Scientist: How does a small helical binder hold a surface that mixes greasy side chains with charges and exposed backbone? The target is a DUF4124 domain-containing protein from Acinetobacter.

Target sequence: MQKILILVLSLLNTVTFANEIYAIKDETGATYFSANPPKDPNHTIEKVESYKSSPLLDWNINCTKDKFNGKKICSLSKYHSDLMVNIINGKYSVYIGRDHYPNSQSAIKIDENTPIYGDEGLSQTPQKAIEQMKKGKVAYTRYKEWPYEYNQDGETDLTGFSEKFSEMLENYKKL

Starting minibinder: NFWSRPGPFGGIWRQFMSNIIAKAIVYLTRQRRPELSKEEVLEVLSKVMKKVIAMDELPSGEQIAQMVDEAIAEL

The two are predicted to dock like this:
Amino acid sequence: MQKILILVLSLLNTVTFANEIYAIKDETGATYFSANPPKDPNHTIEKVESYKSSPLLDWNINCTKDKFNGKKICSLSKYHSDLMVNIINGKYSVYIGRDHYPNSQSAIKIDENTPIYGDEGLSQTPQKAIEQMKKGKVAYTRYKEWPYEYNQDGETDLTGFSEKFSEMLENYKKL
Amino acid sequence: NFWSRPGPFGGIWRQFMSNIIAKAIVYLTRQRRPELSKEEVLEVLSKVMKKVIAMDELPSGEQIAQMVDEAIAEL
């Protein structure tokens, strides 16, 4: 009876501590992930994360600092989203899609708001788009991918955007 | 393919999406087999990433999960 209870409690404790993941930067500045801390003293732990849901469903943050010139870059996106929000050396950008048809117009539309247009994916008013996304439910995206001249339309669920955008800014300040 | 295409943010996109996929591979491997060693998780990661970078397009979440399951079975 007592040995069985102790074993059950041990198993429960093991289950409650699952899902820690270390984000580690190697000596070249590339990030890799591991279930354990790095053994290499030249590799730096960037983050210890506990995941309750798949990274494929969540907003993800990527931050780097150029070791030669000190320029800071943080990016925020979701998997399979056409939308990337950046802060680059103190300036925000909202970027839509990739491999743009030359001189093409792009757009982001948050909920029922008026579309915000961009040039080859780069939104003309990034701060306006960010403020709408903090309050919004869905971002609709449109761009033209080279070599095609037809629209590529996308849809991004904005659940969790405001919290992750704030986290990205805090990470940016600490670079 | 996605991994080799140029663009104004091409390198940033490749880095960002590869990081998300790598995190997802580790997450799924640990969720399915929490007892695996660091070396075994890294082997799964390496096997799956080789398949991913050979694809023309970004894999779906289901495709990533299938590749993880296959790589685990090969351990």
């Amino acid at each position: 009876m007592q040995k069985i209870l102790i074993l059950v409690l041990s198993l429960l404790n093991t289950v409650t501590f699952a899902n820690e993941i270390y984000a580690i930067k190697d000596e070249t500045g590339a990030t890799y992930f591991s279930a354990n801390p790095p053994k290499d003293p030249n590799h730096t732990i960037e983050k210890v994360e506990s995941y309750k849901s798949s990274p494929l469903l969540d907003w993800n943050i990527n931050c780097t600092k150029d070791k030669f010139n000190g320029k800071k870059i943080c990016s925020l996106s979701k998997y399979h989203s056409d939308l990337m929000v950046n802060i680059i050396n103190g300036k925000y950008s909202v970027y839509i899609g990739r491999d743009h048809y030359p001189n093409s117009q792009s757009a982001i539309k948050i909920d029922e708001n008026t579309p915000i247009y961009g040039d080859e994916g780069l939104s003309q008013t990034p701060q306006k788009a960010i403020e709408q996304m903090k309050k919004g439910k869905v971002a609709y995206t449109r761009y033209k991918e080279w070599p095609y001249e037809y629209n590529q339309d996308g849809e991004t669920d904005l659940t969790g955007f405001s919290e992750k955008f704030s986290e990205m800014l805090e990470n940016y300040k600490k670079l | 393919n996605f991994w080799s295409r140029p663009g104004p943010f091409g390198g940033i996109w490749r880095q960002f999406m590869s990081n998300i996929i790598a995190k997802a591979i580790v997450y799924l491997t640990r969720q399915r087999r929490p007892e695996l060693s660091k070396e075994e998780v890294l082997e799964v990661l390496s096997k799956v990433m080789k398949k991913v970078i050979a694809m023309d397009e970004l894999p779906s979440g289901e495709q990533i999960a299938q590749m993880v399951d296959e790589a685990i079975a090969e351990l």

Colleague: It has to cover the nonpolar patches while giving buried polar groups partners. All structures and binding changes here are computed predictions, not observations.

Scientist: With the starting design as the template, what do F2D and P59N do?

Colleague: They are expected to reduce affinity sharply. In the binder's loops, Phe2 lies against target Arg98, and the Pro59 backbone hydrogen-bonds to target Tyr79 and His80. The mutant has no reliable pose, and neither change can be singled out.

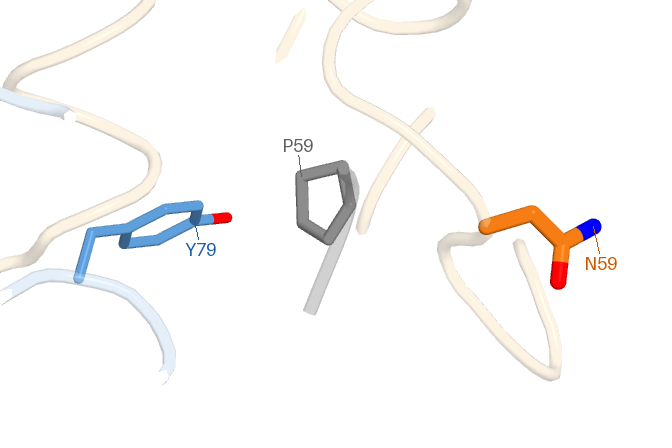
P59N overlaid on the template's pose near target Tyr79, with the old side chain gray, the new orange and the target blue. In every panel, a dashed line is a polar contact in that particular model; a bond that most other predictions lack is treated as absent in the text.

Scientist: And K23I, in the first helix?

Colleague: It is predicted to bind far worse. Lys23 forms a salt bridge with target Glu49 and hydrogen bonds with Tyr51 and Asn60. An isoleucine side chain can do neither, which probably explains the loss.

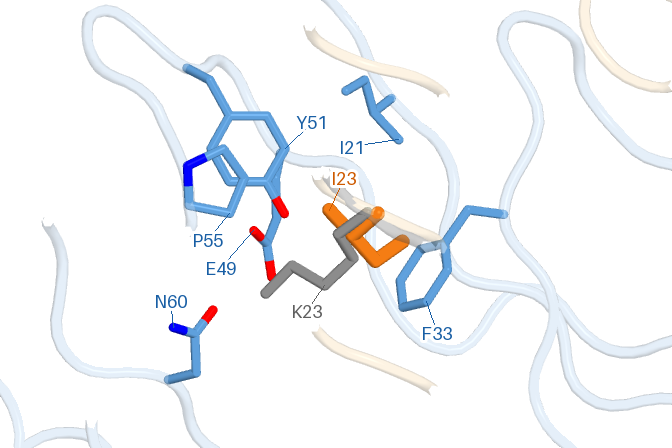
K23I overlaid near target Glu49, Tyr51 and Asn60.

Scientist: What about F2H alone?

Colleague: That is far inferior by the score. Histidine is smaller and more polar than phenylalanine and may sit poorly beside target Arg98, though there is no dependable pose to check.

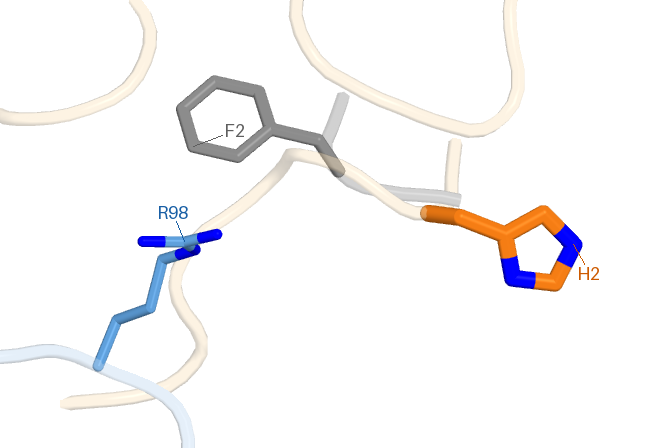
F2H overlaid beside target Arg98.

Scientist: How does L58H fare?

Colleague: It is predicted to diminish binding. The binder's loop residue Leu58 rests on target His80, and a rigid, polar ring presumably covers that patch less well.

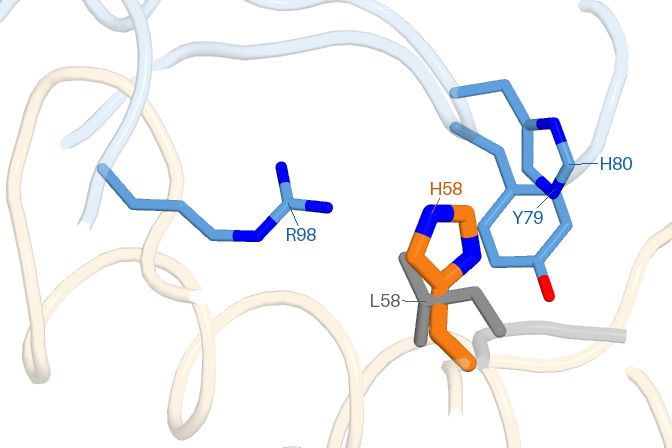
L58H overlaid near target Tyr79 and His80.

Scientist: Take I12N with Y27M.

Colleague: The pair is predicted to be very harmful. On the first helix, Ile12 touches target Met84, while Tyr27 spans target Tyr51, Ser53, Ser54 and Pro55. Losing either the greasy contact or the broad ring could be responsible.

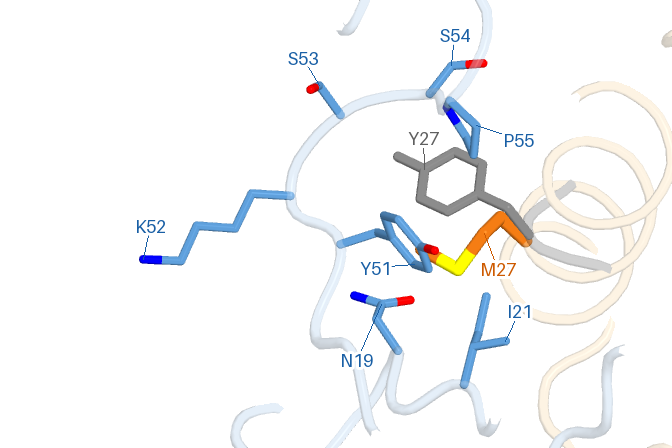
Y27M overlaid near target Tyr51, Ser53, Ser54 and Pro55.

Scientist: K38Y and G61I, in the second and third helices?

Colleague: They are predicted to be harmless, without gain, so the template stays. Lys38 touches target Asn36, whereas Tyr38 meets target Phe33. Ile61 leans on target Leu56, which glycine only grazes. The binder also shifts and its Lys23 stops packing against target Tyr51, so gains and losses may cancel.

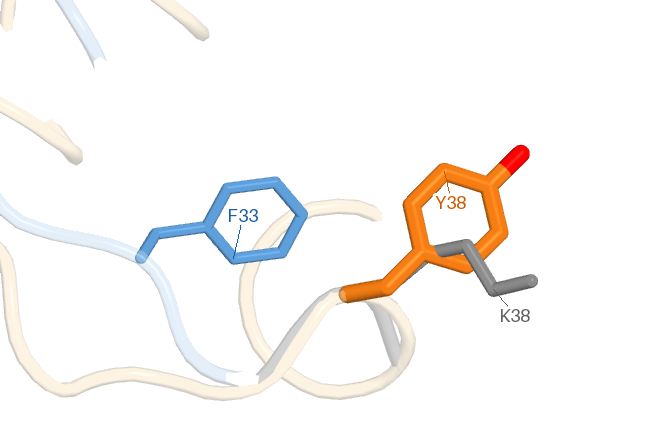
K38Y beside target Phe33, with the old binder laid onto the new pose.

Scientist: What happens with R5H and A24P?

Colleague: This mutant is predicted to bind much worse. The loop residue Arg5 pairs with target Asp99 and Glu145, and Ala24, in the first helix, touches target Leu56. Histidine is mostly uncharged and proline tends to break helices, so either could contribute.

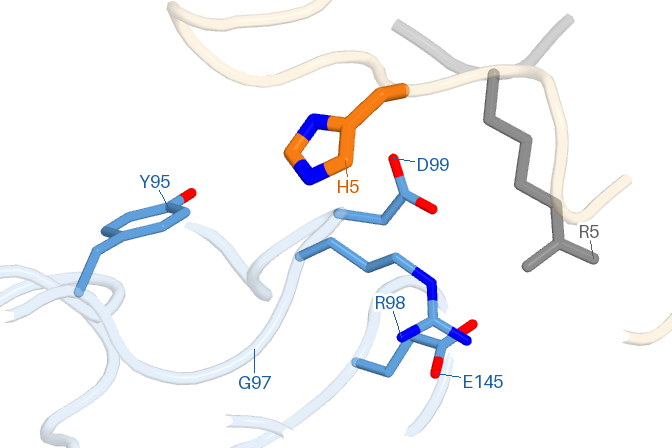
R5H overlaid near target Asp99 and Glu145.

Scientist: And F16M with A24L?

Colleague: They are about level by the score and are not kept. On the first helix, Phe16 covers target Asn60, Ile61, Asn62, Leu76, Ser77 and Met84; methionine covers just Ser75 through Ser77. Leu24 keeps target Leu56 and adds Pro55, perhaps compensating.

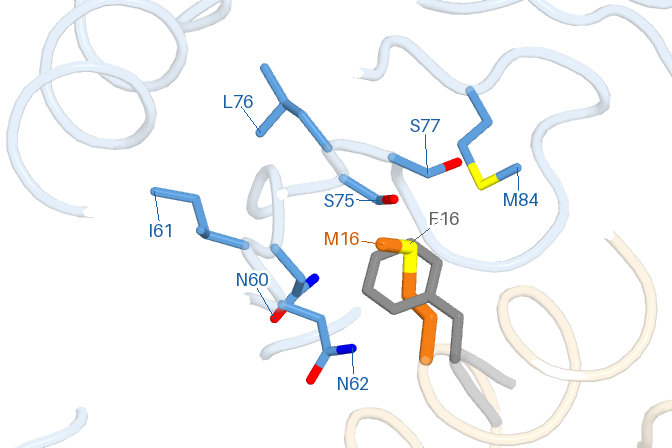
F16M among target Asn60, Leu76, Ser77 and Met84.

Scientist: What does P59I do by itself?

Colleague: It is expected to reduce affinity greatly. Pro59 contacts target Tyr79 and His80 through its backbone, so its ring probably serves to hold the loop in shape for those hydrogen bonds.

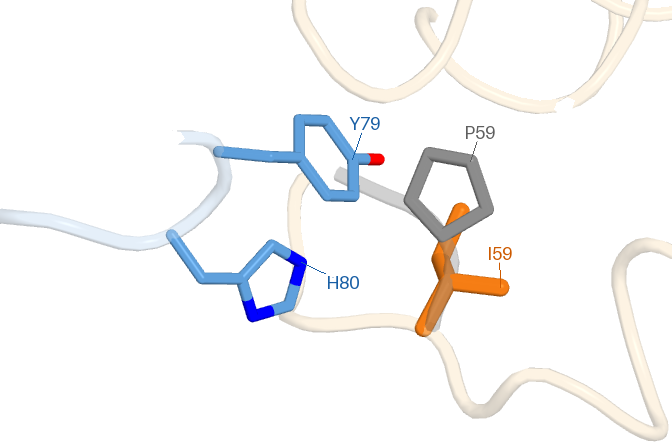
P59I overlaid near target Tyr79 and His80.

Scientist: F2E together with K23Y?

Colleague: They are predicted to diminish binding severely. Glutamate replaces the ring against target Arg98, and tyrosine cannot reproduce lysine's salt bridge to target Glu49. Both positions are sensitive individually, so the blame cannot be divided.

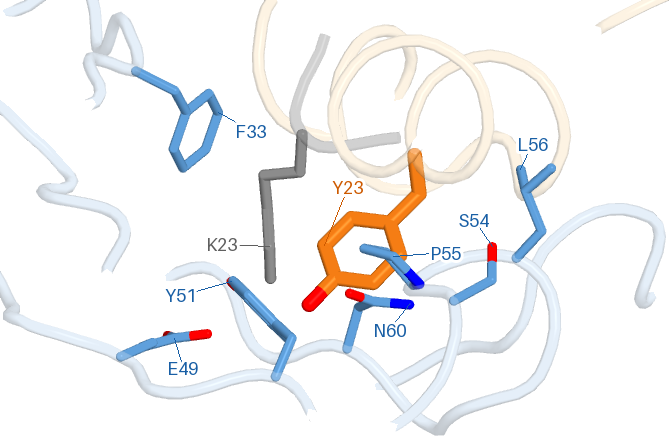
K23Y overlaid near target Glu49, Tyr51 and Asn60.

Scientist: How about I21K and A22K?

Colleague: That mutant is far inferior by the score. In the first helix, Ile21 meets target Tyr79 and Ala22 meets target Phe33. Long, charged side chains are probably costly to bury against those rings.

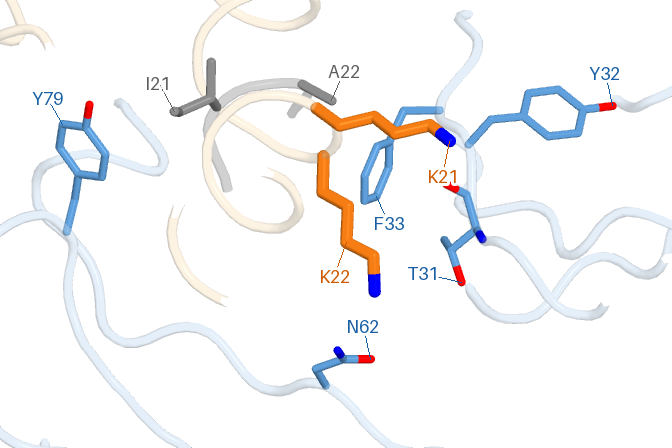
I21K and A22K overlaid near target Phe33 and Tyr79.

Scientist: What about F2M and L58M?

Colleague: They are predicted to boost binding, and this mutant becomes the template. Met2 gives up target Arg98 and finds no lasting partner, while Met58 reaches target Tyr79 as well as His80. The pose shifts, and binder Arg5 trades its salt bridges for contacts with target Tyr95, Gly97 and Arg98. Neither change is isolated, but the Phe2 contact appears dispensable here, so its loss alone may not explain F2H.

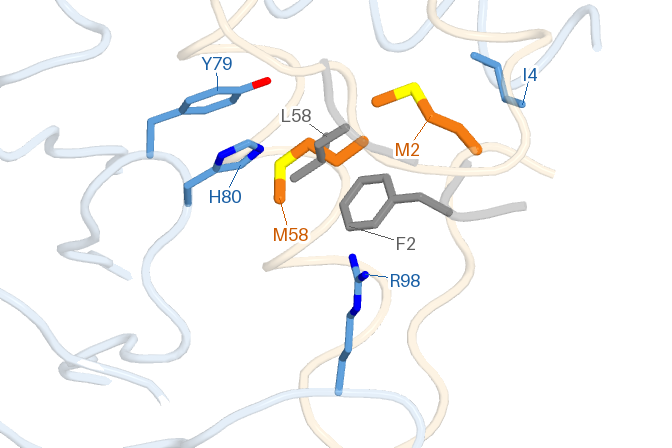
F2M and L58M with target Tyr79, His80 and Arg98.

Scientist: And L45F with I53K, in the second helix?

Colleague: They are predicted to be very harmful. Neither original residue holds a consistent target contact, so the contacts don't explain it. The binder's own fold may be disturbed.

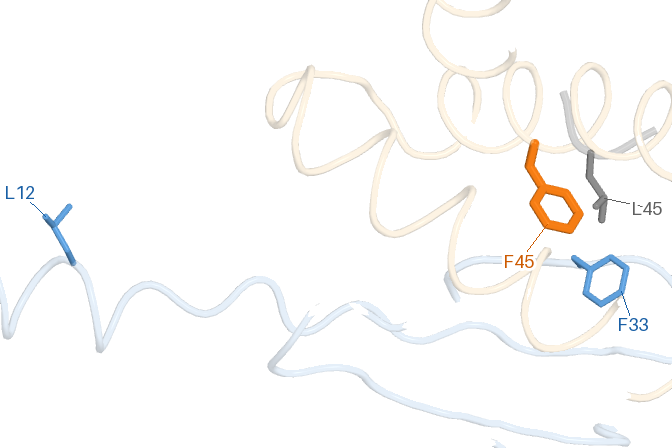
L45F near target Leu12 and Phe33.

Scientist: What do I20Q and A24V give?

Colleague: A mutant predicted to bind far worse. Ile20 sits against target Asn60 and Tyr79, and Ala24 against target Leu56. Glutamine may bury an unpaired amide, and branched valine suits a helix less well than alanine.

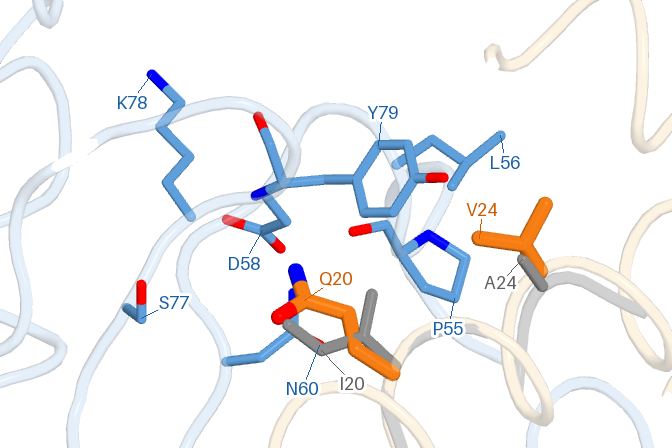
I20Q and A24V overlaid near target Leu56, Asn60 and Tyr79.

Scientist: Take A24E with M58L.

Colleague: Together they are expected to enhance affinity, and both enter the template. Glu24 keeps alanine's contact with target Leu56 and adds a hydrogen bond to Ser54. The restored Leu58 touches target Tyr79 and His80, as methionine does. The new hydrogen bond is a plausible cause, though the changes come together and binder Ile20 also gains target Leu56.

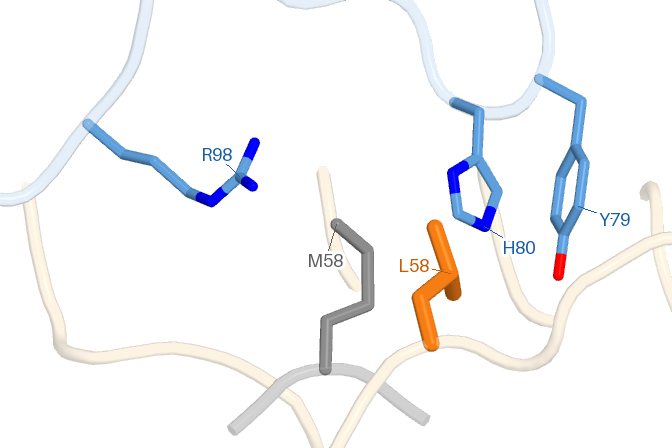
M58L beside target Tyr79 and His80.

Scientist: What happens with W13L and V26N?

Colleague: They are expected to reduce affinity steeply, so the template stays. Toward opposite ends of the first helix, Trp13 lies against target Met84 and Arg98, and Val26 now rests on target Phe33. Leucine offers less surface than tryptophan's broad ring, and asparagine puts a polar amide at a greasy contact. Either could be responsible, and there is no reliable pose to tell them apart.

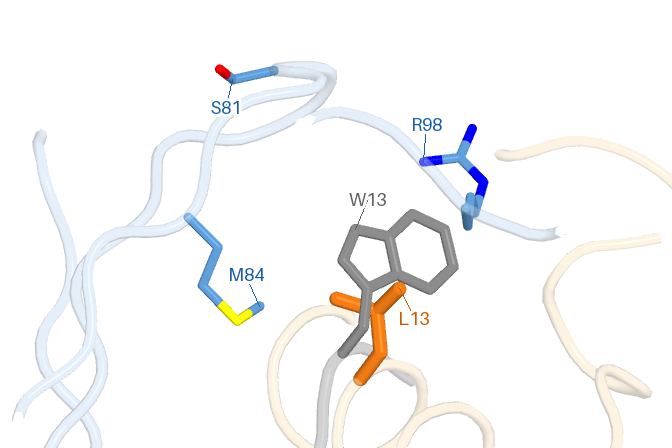
W13L overlaid near target Ser81, Met84 and Arg98.

Scientist: How does F9T fare?

Colleague: It is predicted to be helpful and joins the template. In the opening loop, Phe9 lies on target Ile88 and Tyr95. Threonine keeps Tyr95 and hydrogen-bonds to the backbone of target Asp99. Nearby, binder Gly10 gains a hydrogen bond to Asp99, and binder Trp13 one to the backbone of target Ser81, although binder Arg5 loses its bond to Asp99. A small polar residue seems to let this segment settle differently.

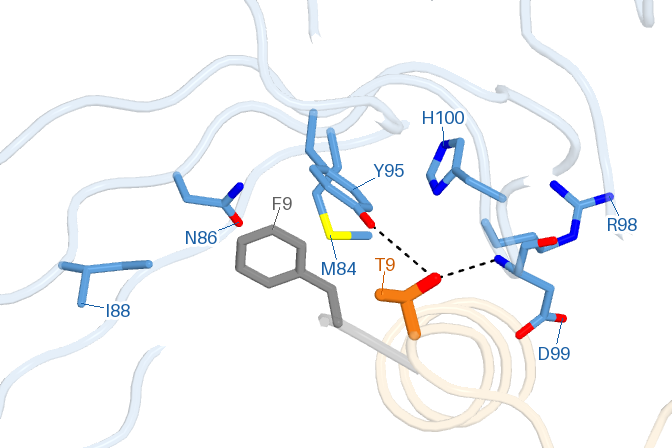
F9T among target Ile88, Tyr95 and Asp99.

Scientist: And L45Y with G61I?

Colleague: They are expected to leave affinity about unchanged, so the template stays. Leu45 now touches target Phe33, and tyrosine does the same. Ile61 again makes fuller contact than glycine with target Leu56. Binder Lys23 loses a salt bridge, here to target Glu46, which may offset the added packing.

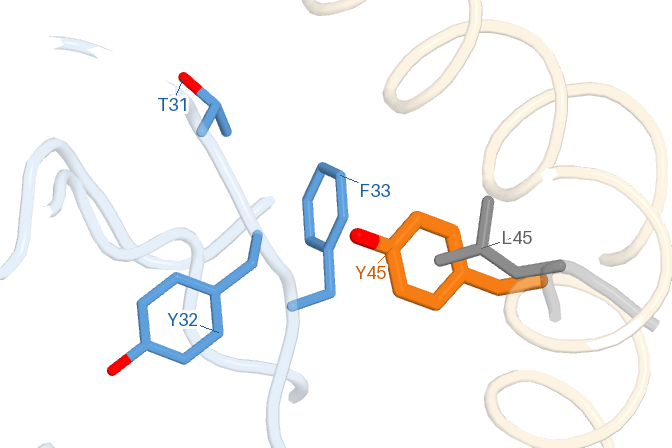
L45Y beside target Thr31, Tyr32 and Phe33.

Scientist: Which design is best overall?

Colleague: The one carrying F2M, F9T and A24E, with Leu58 restored. It is predicted to bind far better than the start, with a confidently modelled interface.

Final sequence: NMWSRPGPTGGIWRQFMSNIIAKEIVYLTRQRRPELSKEEVLEVLSKVMKKVIAMDELPSGEQIAQMVDEAIAEL

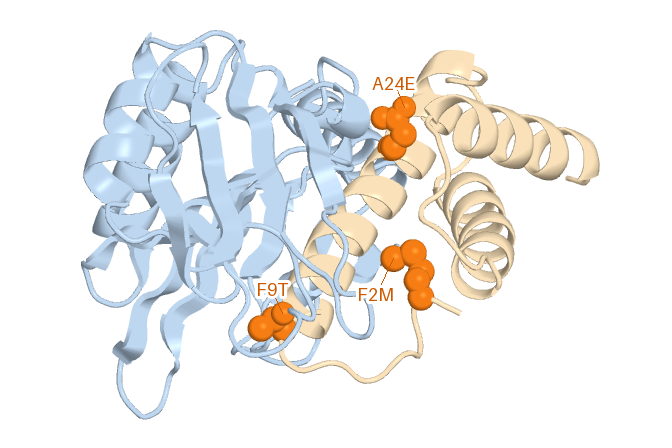
The final complex, with the target pale blue, the binder pale orange and side chains differing from the start as orange spheres.

Scientist: So what does this target want from a binder?

Colleague: The predictions favor a first helix with a largely nonpolar face: Trp13 against target Arg98, Phe16 over the target strands around Asn60 and Leu76, Ile20 and Ile21 on target Tyr79, Ala22 and Val26 on target Phe33, and Tyr27 along target Tyr51 to Pro55.

They also favor well-placed polar groups: Lys23 near a target glutamate, Glu24 reaching target Ser54, and Thr9 at the backbone of target Asp99. The binder loop beside target Tyr79 and His80 does best with leucine or methionine at 58 and proline at 59.

On the binder, they argue against histidine at 2 or 58 and against replacing Lys23 or Pro59. Less certainly, since those changes come in pairs, they disfavor acids at 2, proline within the first helix, and polar residues on its nonpolar face. Extra packing at 61 shows no net predicted benefit in either mutant carrying it.